Tuning a minibinder against an Eisenbergiella cupin

Our target is a cupin from Eisenbergiella, or possibly one domain of it: MKELQIYEIKKPGFHQAVIFESWKVSVFNSAPIWKEENISYLQKHIFSDEVFVLLYGECILLLSGEEEPGNIYGVKLEKGKVYNVPKGMWHSHVLGDNTKILVVENQDTVPENSPKIPFPCRLELKTLEYRDR

We start from this 73-residue minibinder: DFDGGDPDAPVEDPAFILAVIEAQMALDDAQELYGNRLDDEVVDEILELLGKGPRRISRREYRRIKALLAELQ

Here is the predicted structure of the unmutated complex.
């Protein structure tokens, strides 16, 4: 007999909820390390995309579309929209207080496929360039 | 390995700040590799310590973070 599987994740930070075949769905809750003053590195996933959907709160995706992570810009997430970060794109995220995000990605987002690079300077959201994409 | 001065004071040395950032990246790597198999209490303590930010972490806190990361392996 099969029953509906339900996951409610309230813990701070990033937590996997459903893992199946090639994909996983995770819940990304606010935590101090994702506040503006604590953003300290960018990452990319070289083999697969990563999807972000804002459920509530506030989130800014930090993005760099170049091979080298320079010219970082922000995209403010809006409820009701699906944001797909393409494979190979440098990114990070600033989460506001009381924020919850649904994240979808492939299971191949492991460390050997997910290079990280320290942020070259302190992030300041007030001077960041913002775009719609 | 970062000696000298008050072990509970923030450290302004760029090399130390980078070491803290590398510890943040190491936690992220561990979560990517092991996921829900990681000890939640250990992860939570690392996150709490790291939540002060790399420029506000003391040498004592850094040593604790490194010890906790070693327990995740």
């Amino acid at each position: 007999m099969k029953e509906l599987q339900i996951y409610e994740i309230k813990k701070p930070g990033f937590h996997q909820a459903v893992i199946f075949e090639s994909w996983k769905v995770s819940v990304f809750n606010s935590a101090p390390i994702w506040k503006e003053e604590n953003i300290s590195y960018l990452q990319k996933h070289i083999f697969s995309d990563e999807v972000f959907v804002l459920l509530y709160g506030e989130c800014i995706l930090l993005l760099s579309g170049e091979e080298e992570p320079g010219n970082i810009y922000g995209v403010k997430l809006e409820k009701g929209k699906v944001y797909n970060v393409p494979k190979g794109m440098w990114h990070s995220h600033v989460l506001g207080d009381n924020t919850k995000i649904l994240v979808v990605e492939n299971q191949d987002t492991v460390p050997e496929n997910s290079p990280k690079i320290p942020f070259p300077c302190r992030l300041e959201l007030k001077t960041l360039e913002y775009r719609d994409r | 390995d970062f000696d000298g001065g008050d072990p509970d004071a923030p450290v302004e040395d760029p090399a130390f700040i980078l070491a803290v950032i590398e510890a943040q990246m190491a936690l992220d790597d561990a979560q990517e590799l092991y996921g829900n198999r990681l000890d939640d209490e250990v992860v939570d303590e690392i996150l709490e310590l790291l939540g002060k930010g790399p420029r506000r972490i003391s040498r004592r806190e850094y040593r604790r973070i490194k010890a906790l990361l070693a327990e995740l392996q």

Let's look at the site. The binder's first helix lies across target S40, Y41, Q43, P111, K116 and P118, a mix of rings and polar groups. Its second helix and the following loop reach target K11, I33, N38 and R122. Every structure and binding effect here is predicted by computation, not measured. Each round mutates the best design so far, which we call the parent.

1. We begin with Q31→W, E32→Q and G51→A. Binder Q31 grazes target F14 and Q16; E32 touches target P111, hydrogen-bonds to Q43 and forms a salt bridge with K116; G51's backbone bonds to target N38. Predicted binding is about the same, so the parent stays. W31 now meets target I33 and W34, Q32 hydrogen-bonds to target K116, and A51 reaches target P32, all without net benefit.

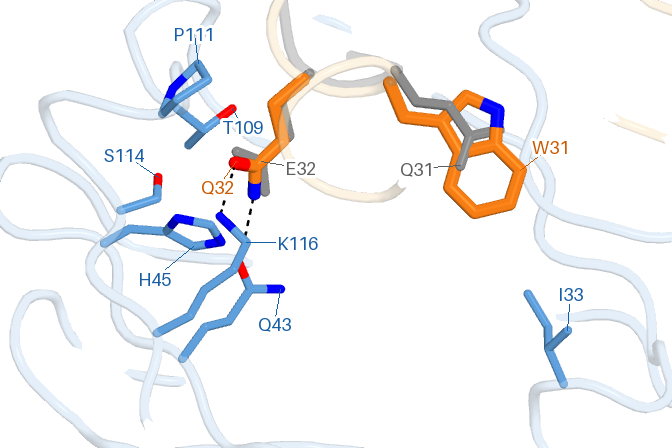
E32→Q and Q31→W, with old side chains gray, new ones orange, and target residues including I33, Q43 and K116 blue. Throughout, dashed lines are the polar contacts of just the one model drawn; only those that persist from model to model count as bonds in the text.

2. Q24→H and D29→Q replace a hydrogen-bond partner of target S40 and an aspartate that rests on target P111 and pairs with K116. Predicted binding is far weaker, and we keep the parent. No reliable pose emerges, so we can only suspect that one or both polar links matter.

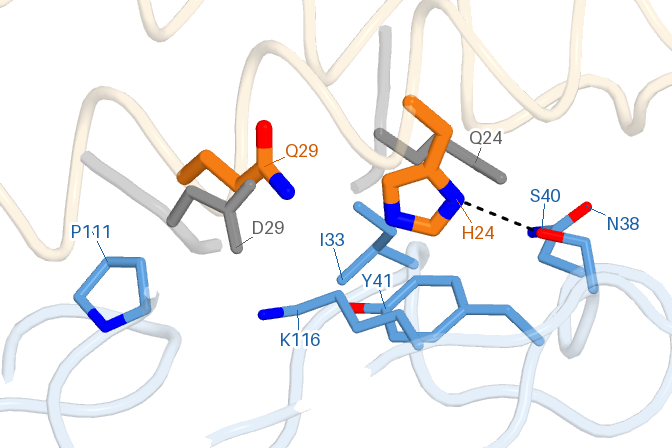
Q24→H and D29→Q, with target S40, Y41, P111 and K116.

3. Now take M25→F, E32→Q and R37→E. Binder M25 lies against target Y41, K116 and P118, E32 engages target Q43 and K116, and R37 has no steady partner. The set is computed to be strongly unfavorable. F25 adds target I117, but binder L18 loses target P118. Perhaps the rigid ring shifts the helix, though the charge reversal at 37 could also contribute.

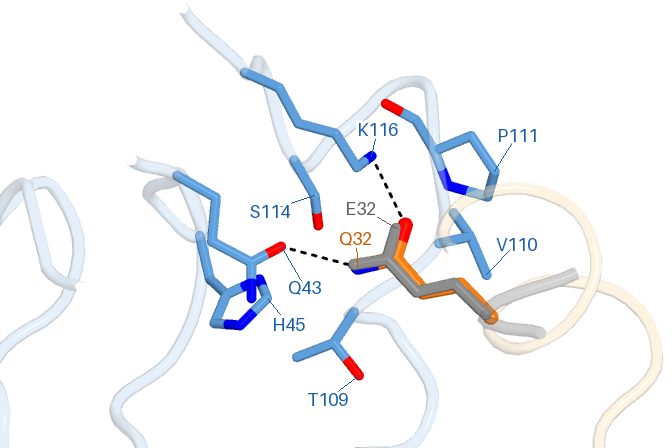
E32→Q among target Q43, P111 and K116.

4. L18→M, E32→D and G53→I alter, respectively, a contact with target P118, the partner of target Q43 and K116, and a glycine whose backbone bonds to target N38. Predicted binding is much weaker, with no trustworthy pose to inspect. Aspartate may be too short, or isoleucine may strain the loop; we cannot separate the three mutations.

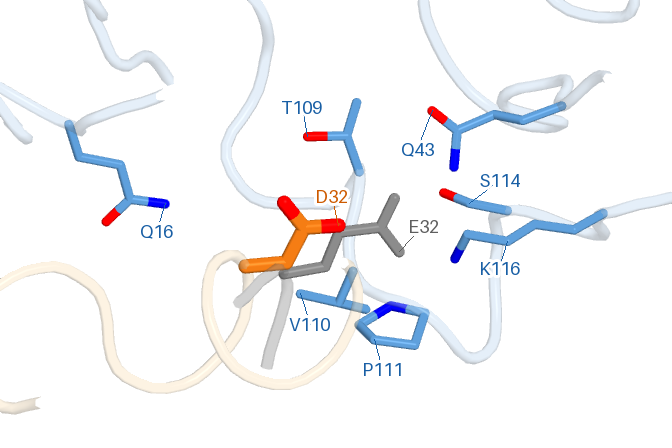
E32→D beside target Q43, P111 and K116.

5. What about E32→Q alone, neutralizing the glutamate that pairs with target K116? Predicted binding hardly moves, and the parent stands. Q32 hydrogen-bonds to target Q43 and K116 and still touches P111, so an amide of similar length apparently stands in for the charge.

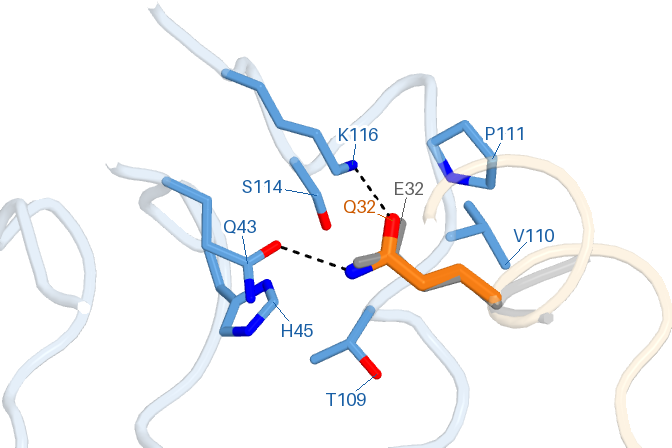
E32→Q with target Q43, V110, P111 and K116.

6. Here E32→Q, facing target Q43 and K116, joins L47→M, where the leucine rests on target I33. The pair is computed to be favorable, and both enter the parent. M47 keeps target I33 and adds P12. Since E32→Q alone is neutral, the gain points to methionine, whose flexible nonpolar chain probably spans this patch better.

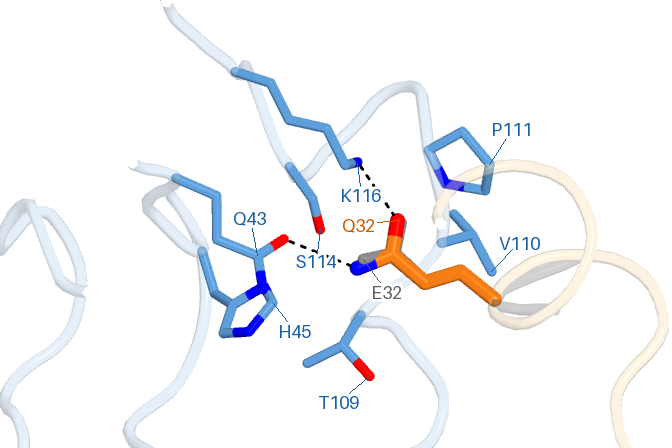
E32→Q near target Q43, H45, P111 and K116.

7. P54→I changes a loop proline that only brushes target E37, N38 and S40. Predicted binding is stronger, and we carry I54 forward. Its backbone hydrogen-bonds to target N38. Proline has a constrained backbone with no amide hydrogen, so replacing it plausibly enables that bond.

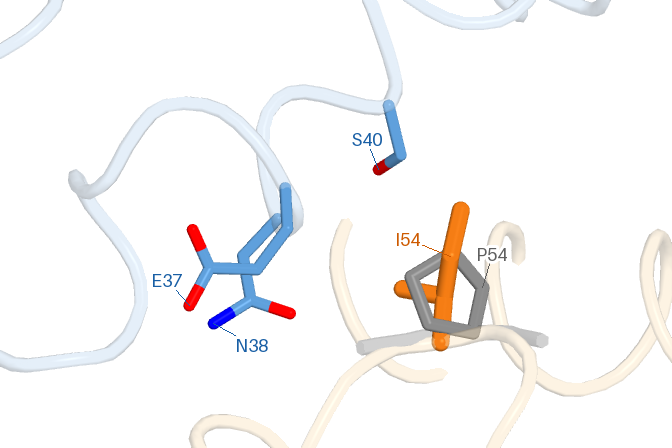
P54→I beside target E37, N38 and S40.

8. Next come E22→Q, D28→S and L33→Q. Binder E22 has no lasting contact, D28 bonds to target Y41 and leans on both Y41 and K116, and L33 touches target P111. The computed effect is neutral, so none is kept. S28 gives up packing against target Y41 but retains the hydrogen bond, and Q33 still meets target P111, which may explain the tolerance.

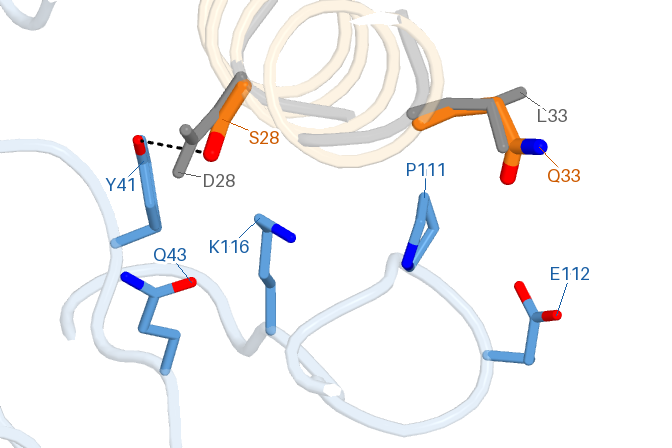
D28→S and L33→Q, with target Y41, P111 and K116.

9. Consider N36→Y with R55→W. Binder N36 bonds to the backbone of target Q16, while R55 bonds to that of target P120 and lies against the similarly charged R122. This is computed to be highly unfavorable. W55 rests on target C121 and R122, but both bonds vanish and Y36 finds no stable partner. Those losses likely outweigh any relief of charge repulsion.

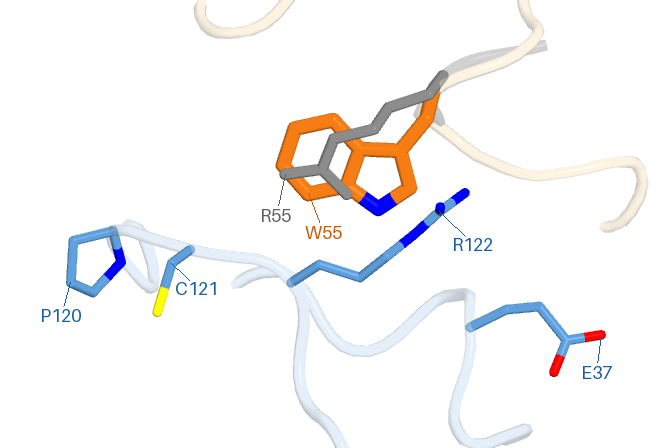
R55→W with target E37, P120, C121 and R122.

10. L33→Q now appears alone, at the leucine touching target P111. Predicted binding is essentially unchanged, and the parent stays. Glutamine makes the same contact, suggesting that its methylene groups suffice against the proline ring.

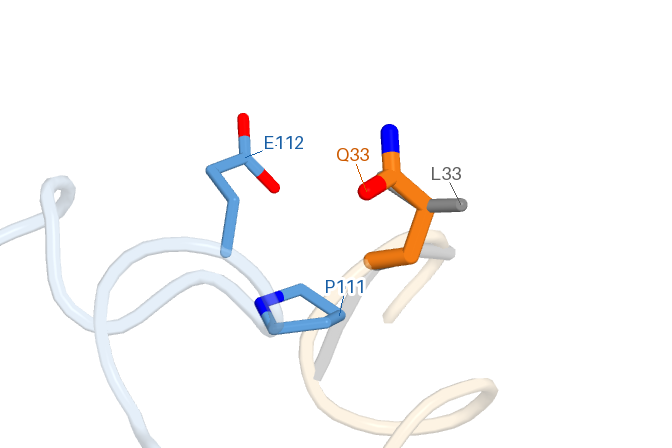
L33→Q beside target P111 and E112.

11. D28→S and L33→Q together revisit the contacts with target Y41, K116 and P111. The pair is computed to be neutral and is left behind. S28 touches target K116 but this time lacks the Y41 bond, while binder Q32 gains target V110. That bond seems dispensable here.

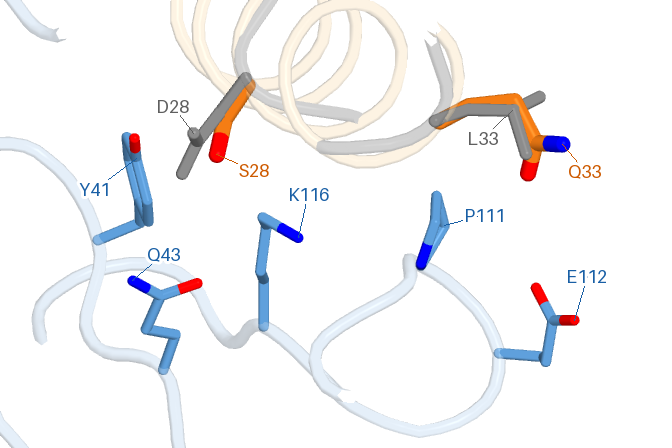
D28→S and L33→Q near target Y41, Q43, P111 and K116.

12. G4→D puts a charge in a binder loop at a position with no steady target contact. Predicted binding holds level, so glycine stays. The aspartate finds no partner either, presumably because it is too far from the site.

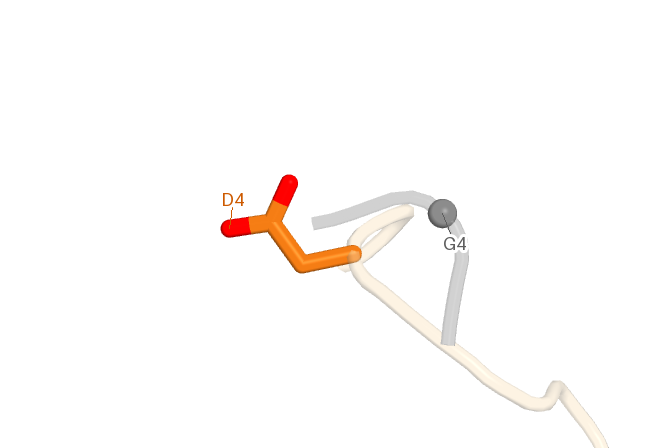
G4→D, with the old binder overlaid on the new pose and no target residue near enough to draw.

13. Now we have M25→Y, Q32→K and G51→A. The methionine covers target Y41, K116 and P118, the glutamine bonds to target Q43 and K116, and the glycine's backbone to target N38. The result is far weaker predicted binding. Binder positions 18, 21 and 25 all lose target P118, and K32 loses the bond to target K116. A ring at 25 may again displace the helix, and the two lysines may repel.

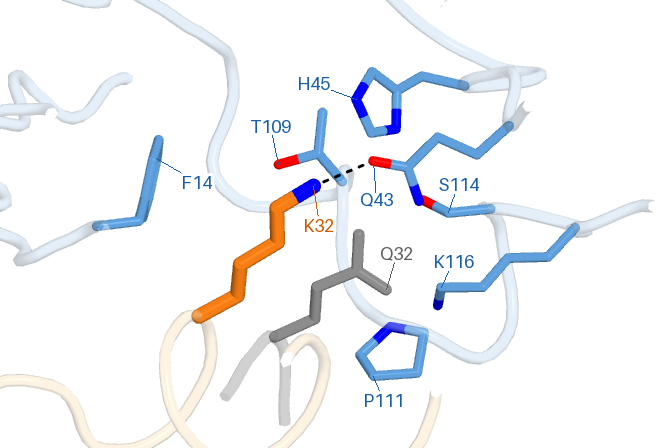
Q32→K among target F14, Q43 and K116.

14. Q32→W and N36→S replace two amides, one bonded to target Q43 and K116, the other to the backbone of target Q16. The combination is computed to be unfavorable. W32 lies against target K24, T109, V110 and P111 and bonds to T109's backbone, while S36 makes no persistent contact. The new packing apparently cannot repay the lost bonds.

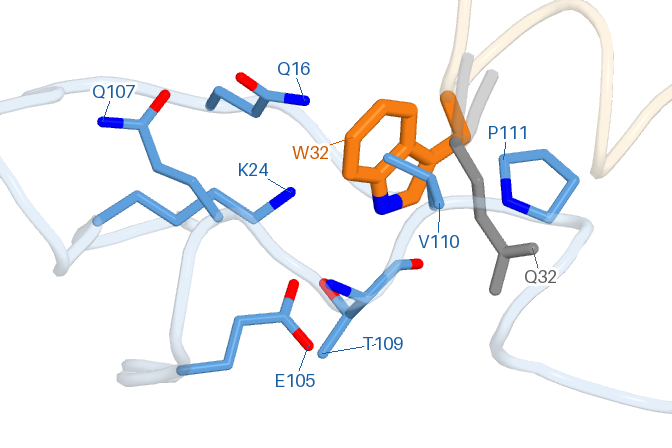
Q32→W with target K24, T109, V110 and P111.

15. V20→A, at a valine without steady target contact, accompanies D28→S and L33→Q, whose original residues meet target Y41, K116 and P111. Predicted binding is stronger, and all three join the parent. S28 bonds to target Y41, Q32 gains target V110, and M47 picks up target P12 and G13 relative to the previous parent, though binder Q24 loses a bond to target N38's backbone. Comparison with round 11 points to V20→A, at least in this combination. A20 has no steady contact to explain that; the smaller side chain may let the helices settle differently.

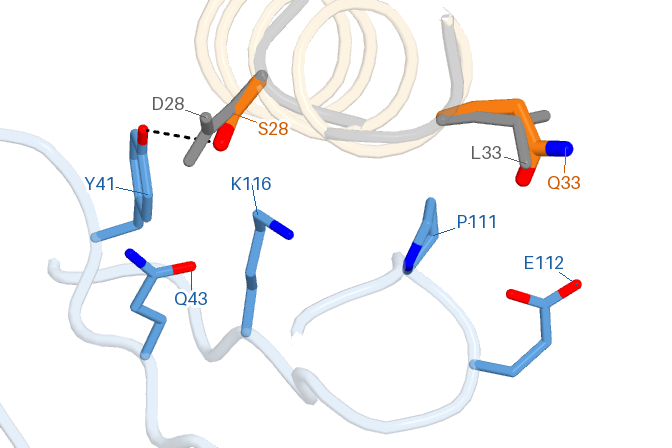
D28→S and L33→Q alongside target Y41, P111, E112 and K116.

16. I54→H replaces the isoleucine that now nestles against target N38 and S40 and bonds to N38 through its backbone. Predicted binding is weaker, so I54 stays. H54 still touches target N38 but loses the bond and the S40 contact, although binder Q24 gains a bond to target I33's backbone. Simply removing proline seems insufficient; side-chain shape probably matters too.

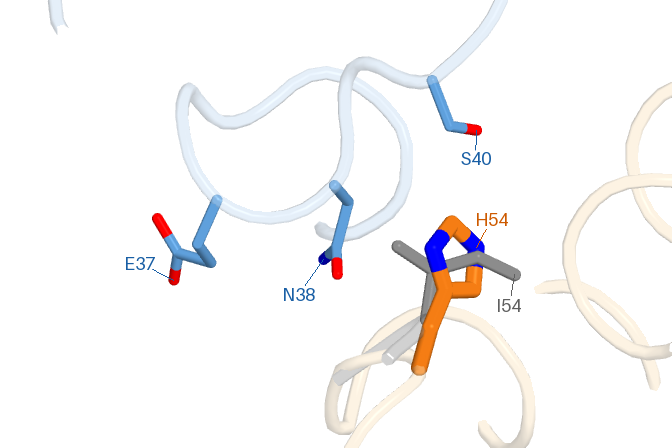
I54→H beside target E37, N38 and S40.

The best design comes from round 15 and carries V20→A, D28→S, E32→Q, L33→Q, L47→M and P54→I. Its modelled interface is confident, and its predicted binding is far stronger than the starting design's.

Here is its sequence: DFDGGDPDAPVEDPAFILAAIEAQMALSDAQQQYGNRLDDEVVDEIMELLGKGIRRISRREYRRIKALLAELQ

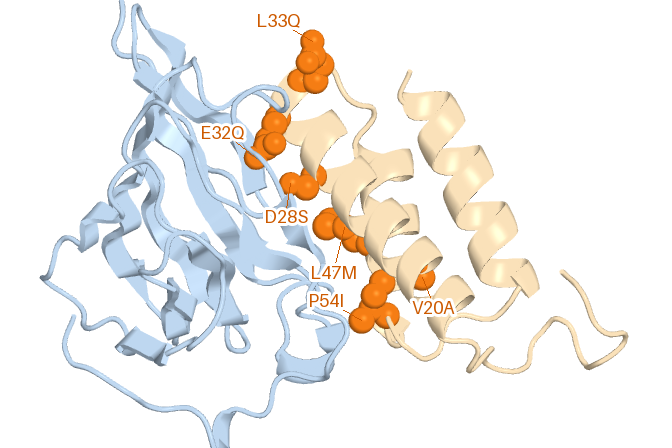
The final complex, with the target pale blue, the binder pale orange and side chains that differ from the start as orange spheres.

So what does this target want? The predictions favor nonpolar binder residues L18, I21 and M25 around target P118, glutamine or glutamate at 32 for target Q43 and K116, methionine at 47 for target P12 and I33, and isoleucine at 54 in a loop whose backbone bonds to target N38. They also favor alanine at 20 alongside S28 and Q33, two otherwise tolerant positions.

They suggest keeping the polar links of binder Q24, D29, N36 and R55, and avoiding aromatics at 25, isoleucine at 53, and aspartate, lysine or tryptophan at 32, though these cautions all come from combined mutations. Histidine at 54 is computed to be unfavorable on its own.